Q: The target is an HpcH/HpaI aldolase/citrate lyase domain-containing protein from Agaricales.

Target sequence: MPLDIALRKKIDAGEQAAGVWLTLPSTAIARTMANTANVSWVLIDGEHGLINESHFYDLSNTISASGASPIIRVPAEEVWLIKRALDSGAHGLMVPMANNVQIVRKVVEATKYPPVGIRGFGPMFTHAAGALGATYQASANDDLVIAVQIEHPQAVEEIDLICQEGIDVAFIGPYDLSISMGVEFGGEEHEAAINKILNACKRHGKIAAIFCLTGEQAAKRFTQGFDMVSVTTDIDSLTDGFASALSTATRNFSAN

Starting minibinder: SSASDEAATDEILAELRRLARDMGPEYARGFRVMASHLERWRRAGLTNIEKNIRSLLNMAKELNGEDSEGYKVFARFVADLRRRRQ

This is the structural model for those sequences.
């Protein structure tokens, strides 16, 4: 039986998936974000957010109960980080700085159960994925969404090799990519690298995904052919909303 | 010159910060992000001023909108800066 993974169902149906980035360890915020129209996945940011392993289970269950997929970002490709993230019942994983195919192979090995990989068996709390124990194990290797971040020129050069590995998503960080390449953001070389990744994903039946900061930016990337796009963050949304309201309310404070 | 490019970088940073304060909340975050990235580029030794200007113009289109007042104000500043450096 397939696991209950909303993002996997969208991917398999050829549908595009918009997501949002959670950095605060609040189930109330996570629920609010996941209940927003057109949110298909929520990133639980265990790399740069105020989020650690003690938050993963409740956040994953809250997001999945709202019909979106919880995807956890770990700080690195370490086996112990990966098992703690996936055993929370998250629908998938994101690993940053997948700079070459050797790192990607480590990720695949750590995320998959034997004989494909070395993931240790202990799925007692995978409620958010809709199954526990042996039932979970039977489908996890195929059904979980495994994303690696492409943000270095070596990974761009090796993108066909990376796409042949057992990952599902090549996730582009375009800001860090332009810096590591030393090229103009949005210039010809930068966009050529982004297109090279997109085209490799298409050739190998993998999902091309990209990080955006605005809805306008995200809409353009969907039109370009990306199937998975990050649109905004919890902090940006809160900050923008407060700044807007307070600016309006206080516009006359200096007048009289 | 390198000294001229450093002065231009300082002027661009000052303008981005001014625009973040003065253009209202709908543009403030975009200009702060642009300023933050220009500082990141400087610290990383990515100091080619014309390349950085083109990157910032592209970021302004993406963050503030291609036909937005936020983009247009920054583009006018860049055009003026380029004229003064000729």
């Amino acid at each position: 039986m397939p696991l209950d993974i909303a993002l996997r169902k969208k991917i398999d149906a050829g549908e595009q998936a918009a997501g949002v980035w959670l950095t605060l360890p609040s189930t109330a915020i996570a629920r609010t974000m996941a209940n927003t129209a057109n949110v298909s996945w929520v990133l639980i940011d265990g790399e740069h957010g105020l989020i650690n392993e003690s938050h993963f289970y409740d956040l994953s269950n809250t997001i999945s109960a709202s019909g979106a997929s919880p995807i956890i970002r770990v700080p690195a490709e370490e086996v112990w980080l990966i098992k703690r993230a996936l055993d929370s019942g998250a629908h998938g994983l994101m690993v940053p700085m997948a700079n070459n195919v050797q790192i990607v192979r480590k990720v695949v090995e750590a995320t998959k159960y034997p004989p494909v990989g070395i993931r240790g068996f202990g799925p007692m709390f995978t409620h958010a994925a809709g199954a526990l124990g042996a039932t979970y194990q039977a489908s996890a290797n195929d059904d979980l969404v495994i994303a690696v971040q492409i943000e270095h020129p070596q990974a761009v050069e090796e993108i066909d090799l990376i796409c042949q590995e057992g990952i599902d998503v090549a996730f582009i960080g375009p800001y860090d990519l332009s810096i590591s390449m030393g090229v103009e953001f949005g210039g010809e070389e930068h966009e050529a690298a982004i297109n090279k990744i997109l085209n490799a994903c298409k050739r190998h039946g993998k999902i091309a995904a990209i990080f955006c900061l605005t809805g306008e930016q995200a809409a353009k990337r969907f039109t370009q052919g990306f199937d998975m796009v990050s649109v905004t963050t919890d902090i940006d949304s809160l900050t923008d909303g407060f700044a807007s309201a307070l600016s309006t309310a206080t516009r006359n404070f200096s007048a009289n | 010159s390198s000294a001229s490019d450093e002065a231009a970088t300082d002027e661009i940073l000052a303008e981005l910060r001014r625009l973040a304060r003065d253009m209202g909340p709908e543009y403030a975050r975009g200009f702060r992000v642009m300023a933050s990235h220009l500082e990141r580029w400087r610290r990383a030794g990515l100091t080619n001023i014309e390349k950085n200007i083109r990157s910032l113009l592209n970021m302004a289109k993406e963050l503030n909108g291609e036909d937005s007042e936020g983009y247009k104000v920054f583009a006018r500043f860049v055009a003026d800066l380029r004229r003064r450096r000729q």

A: All structures and binding outcomes here are computed predictions, not measurements.

Q: Evaluate P25H in the first trial: better binder, worse binder, or equivalent?

A: Equivalent, by prediction. The binder's loop residue Pro25 rests against target Ala243, Ser244 and Ser247, while histidine touches only Ser244. That suggests some of this packing is dispensable. The starting design remains the baseline.

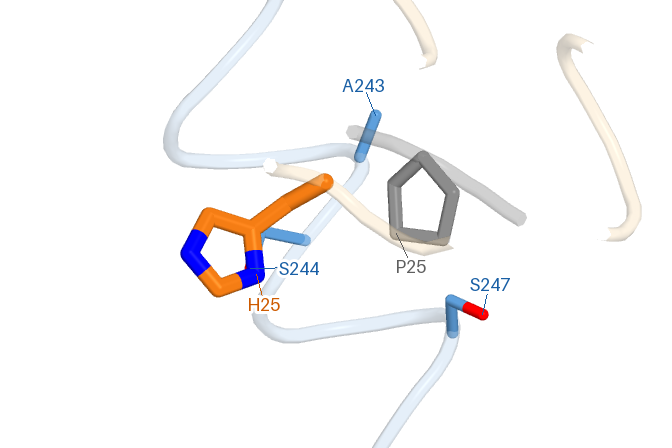
P25H beside target Ala243, Ser244 and Ser247, with the old side chain gray, the new one orange and target residues blue. Dashes in these pictures mark polar contacts in a single prediction; the text follows the consensus of the predictions, so the two can differ.

Q: Quick check on L46Q, N58D and L63K together: gain, loss, or wash?

A: A large predicted loss. In the baseline, binder Leu46 and Leu63 lie against target Ile179 and Leu213, respectively, and binder Asn58 hydrogen-bonds to target Glu184 and the Phe185 backbone. The variant cannot be placed reliably. Losing hydrophobic packing and putting an acid beside Glu184 could both hurt, but their effects aren't separated.

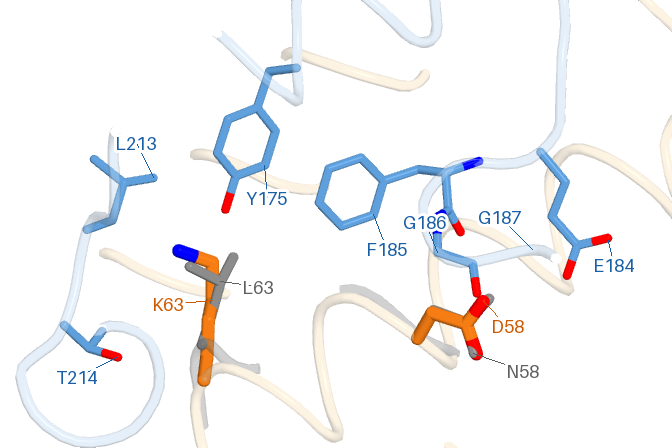
N58D and L63K laid onto the baseline pose, near target Glu184, Phe185 and Leu213.

Q: Does R40M damage the interface?

A: No, binding is predicted to hold. Binder Arg40, in helix 2, forms a salt bridge with target Asp176; methionine instead leans on target Ile179, which may compensate. Elsewhere, binder Met59 leaves target Tyr175, and binder Leu63 moves from target Leu213 to Thr214. The change is not kept.

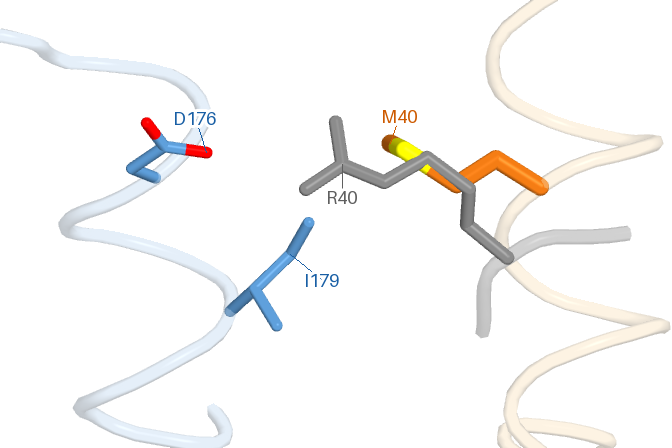
R40M with target Asp176 and Ile179.

Q: Would a variant with N58S, E62L and E66D be preferred over the baseline?

A: No, the baseline is predicted to bind far better, and the variant's pose is uncertain. Serine may be too short for binder Asn58's hydrogen bonds. Leucine cannot reproduce binder Glu62's hydrogen bond to target Gln217, although it removes a negative charge near target Glu191. Shortening binder Glu66 could weaken its salt bridge with target Lys220. Any of these might contribute.

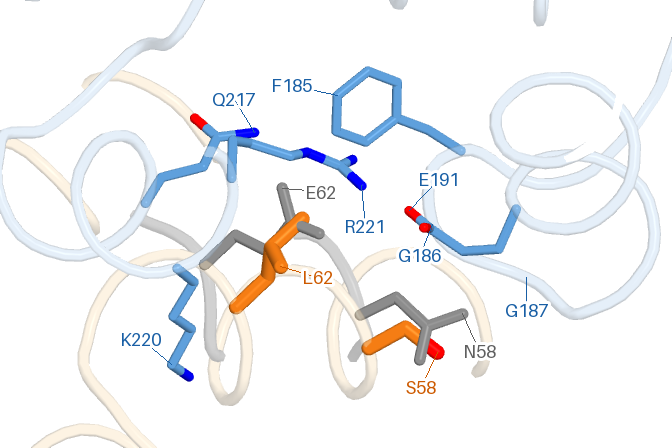
E62L and N58S with target Phe185, Glu191 and Gln217.

Q: Should S36D, H37Y and K51V together be considered a downgrade?

A: No, a large predicted upgrade, and all three enter the baseline. In binder helix 2, His37 touched target Tyr175, whereas Tyr37 hydrogen-bonds to target Ser178 and packs against Ile179. In helix 3, Val51 keeps the lysine's contact with target Val183 and Glu184 but gives up its hydrogen bond to the Gly182 backbone. Binder Trp41 also gains packing against target Gly182 and Val183, while position 36 makes no lasting contact before or after.

Tyrosine's ring and hydroxyl seem suited to this partly hydrophobic, partly polar patch, though the credit belongs to the changes as a group.

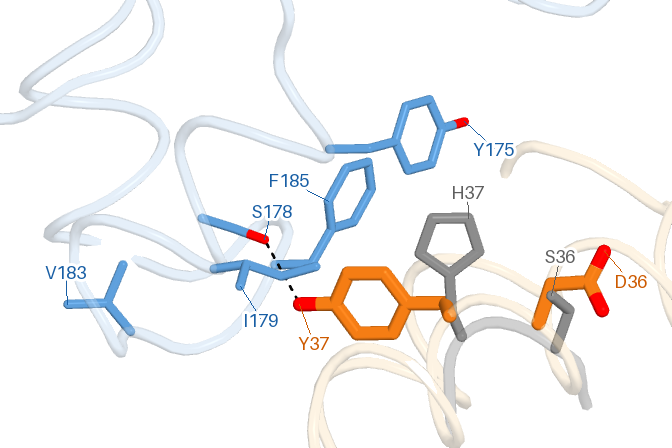
H37Y and S36D with target Tyr175, Ser178 and Ile179.

Q: Evaluate R29Y, V51L and N58D: better, worse, or equivalent?

A: Far worse in the prediction, with no dependable pose. Binder Arg29 forms salt bridges with target Asp236 and Asp240, which tyrosine cannot do. Binder Leu51 might fit less neatly than valine against target Val183 and Glu184, and Asp58 might repel that glutamate. The trial doesn't single out a cause.

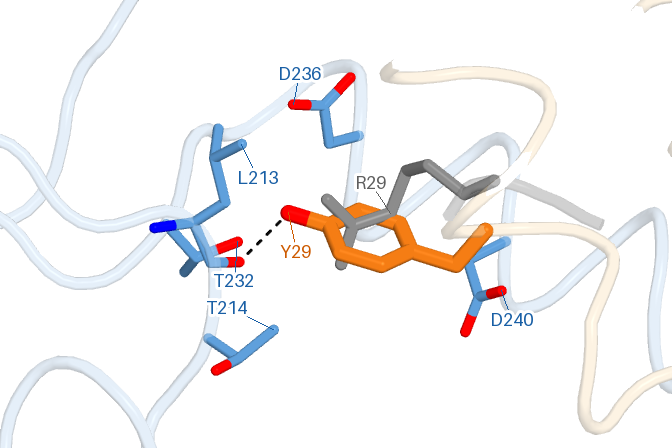
R29Y with target Leu213, Asp236 and Asp240.

Q: Quick check on R29K alone: gain, loss, or wash?

A: A predicted loss. Lysine keeps the hydrogen bond to target Leu213's backbone and the salt bridge with Asp236, but loses Asp240. Positive charge alone seems insufficient: arginine's broad guanidinium group probably helps by spanning both acids.

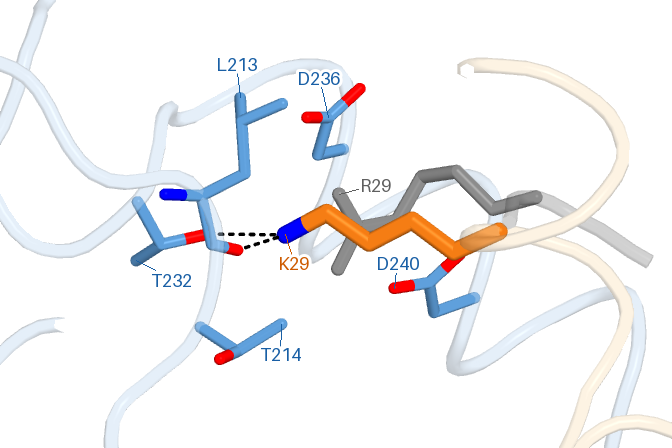
R29K with target Leu213, Asp236 and Asp240.

Q: Can you tell me whether V51F damages the interface?

A: Yes, predicted binding suffers greatly. Binder Val51 sits against target Val183 and Glu184, while phenylalanine only grazes Gly182 and Glu184. Binder Trp41 also loses target Gly182, and binder Pro25 loses target Ala243. The ring may be too bulky to settle against this target loop.

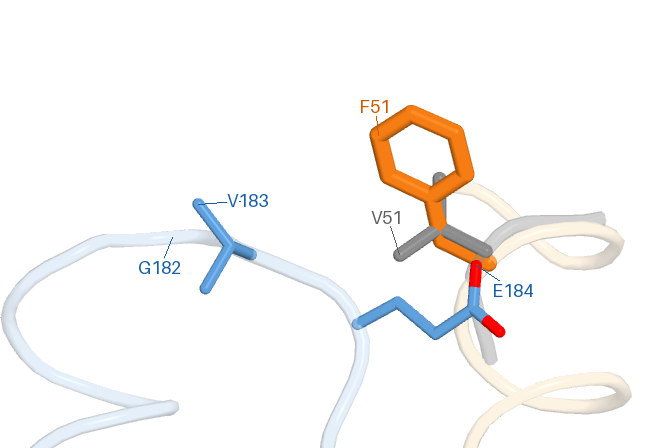
V51F with target Gly182, Val183 and Glu184.

Q: Would R54Y be preferred for engaging the target?

A: No, the baseline is expected to bind far better. Binder Arg54, in helix 3, lies along target Glu184 and pairs with its charge. The variant has no trustworthy pose, but losing that salt bridge is a plausible cause.

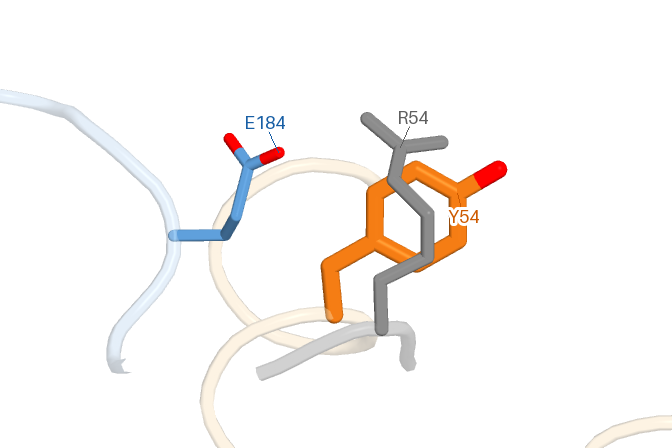
R54Y with target Glu184.

Q: Is the combination of R40H, S55H and N58F a downgrade?

A: Yes, a large predicted downgrade. In the baseline, binder Ser55 and Asn58 hydrogen-bond to target Phe185's backbone, and binder Arg40 engages target Asp176 and Ile179. Rings could crowd the close approach to that backbone, and histidine is unlikely to preserve the salt bridge. With the pose unresolved, these remain inferences.

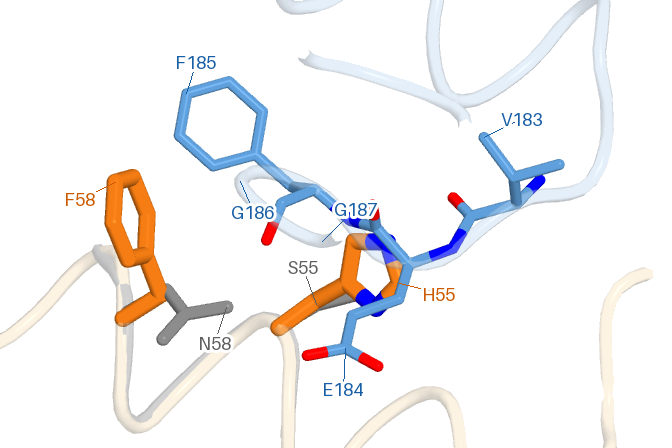
S55H and N58F laid onto the baseline pose, near target Glu184, Phe185 and Gly186.

Q: Evaluate Y37D: better binder, worse binder, or equivalent?

A: A far worse binder, as modeled. Binder Tyr37's hydrogen bond to target Ser178 and packing against Ile179 disappear, and aspartate finds no stable partner. The pose shifts, and binder Trp41 loses target Gly182 and Val183. A short acid probably lacks the reach and hydrophobic surface this spot needs.

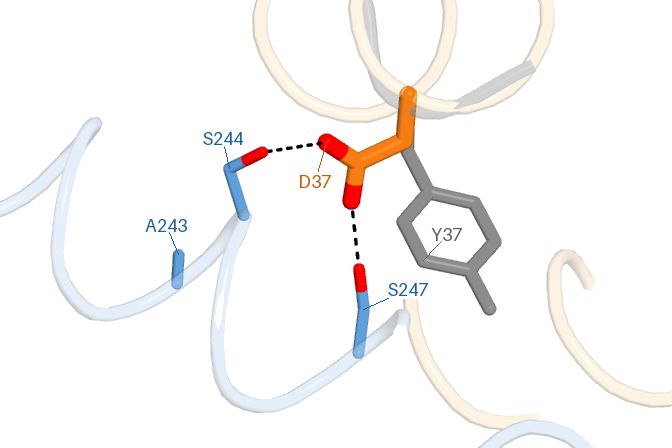
Y37D, with the old binder laid onto the new pose and target Ala243, Ser244 and Ser247 drawn.

Q: And W41R: gain, loss, or wash?

A: A predicted gain, so it joins the baseline. Binder Trp41 touched target Ile179, Gly182 and Val183. Arginine keeps the Ile179 contact and hydrogen-bonds to the Val183 backbone, while binder Tyr37, Asn58 and Glu62 gain packing against target Phe185. A flexible stem with a polar tip may let the binder seat more closely.

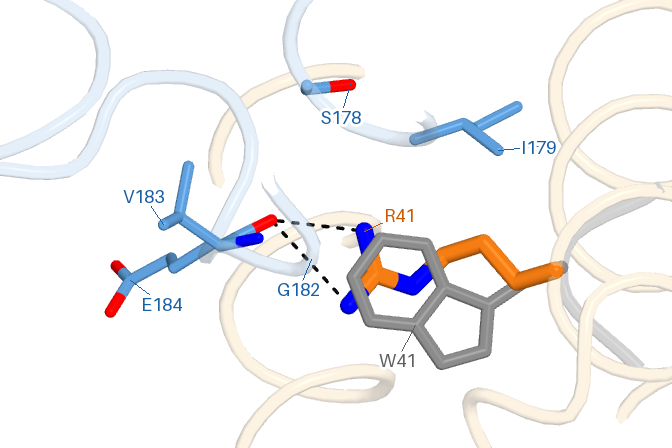
W41R with target Ile179, Gly182 and Val183.

Q: Do R40E, E62P and L63R together damage the interface?

A: Yes, computed binding suffers badly, and no reliable pose emerges. Binder Glu40 would face target Asp176 with a like charge in place of a salt bridge. Proline could distort helix 3 while removing binder Glu62's hydrogen bond to target Gln217. Binder Arg63 would bring a charge where leucine met target Leu213. Each one's share is unknown.

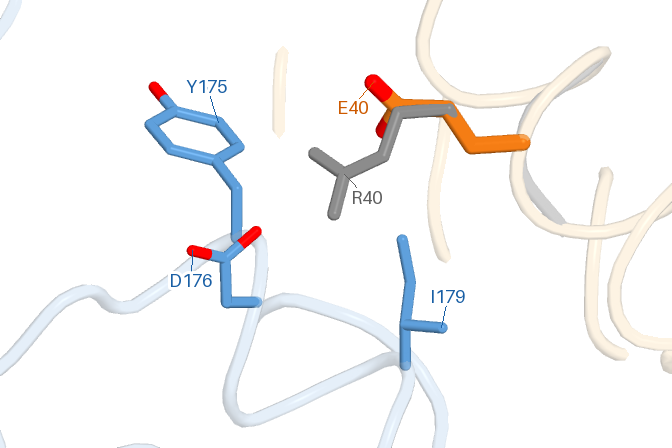
R40E laid onto the baseline pose, near target Tyr175, Asp176 and Ile179.

Q: Would L63M be preferred over the baseline?

A: No, neither is predicted to bind better. Binder Leu63 touches target Leu213, and methionine touches neighboring Thr214 instead, apparently an even trade. Leucine stays.

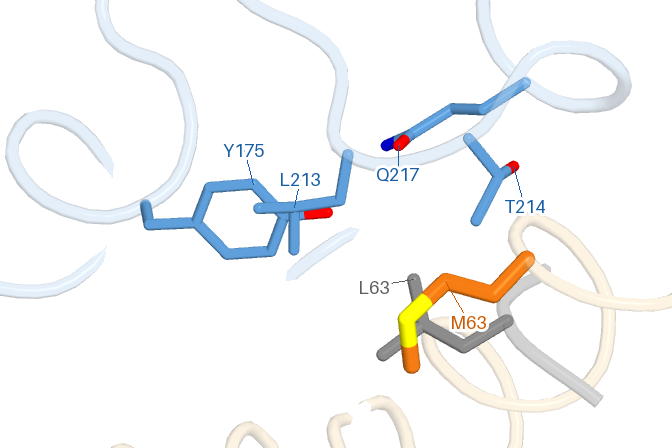
L63M with target Leu213 and Thr214.

Q: Which design is best overall?

A: The one carrying S36D, H37Y, K51V and W41R. It is predicted to bind far better than the start, with a confidently modeled interface.

Final sequence: SSASDEAATDEILAELRRLARDMGPEYARGFRVMADYLERRRRAGLTNIEVNIRSLLNMAKELNGEDSEGYKVFARFVADLRRRRQ

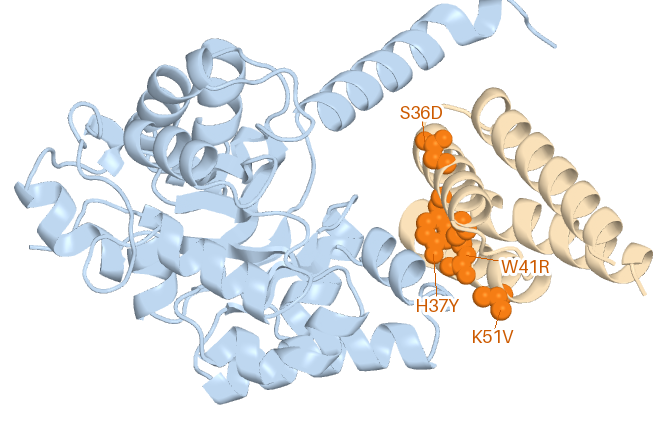
The final complex, with the target pale blue, the binder pale orange and side chains that differ from the start as orange spheres.

Q: What does this target want from a binder?

A: The predictions favor arginines facing the target's acids: binder Arg29 across Asp236 and Asp240, and binder Arg54 at Glu184. They favor tyrosine at binder position 37, hydrogen-bonding to target Ser178 amid Tyr175, Ile179 and Phe185, and arginine at 41, combining packing with a backbone hydrogen bond. Along the target loop around Phe185, compact binder residues appear to fit: valine at 51 and, on evidence from combined changes only, the hydrogen-bonding Ser55 and Asn58.

Histidine at binder position 25 and methionine at 40 or 63 are tolerated without predicted benefit. The predictions argue against lysine at 29, a bulky ring at 51, trading the charge at 54 for tyrosine, and a short acid at 37.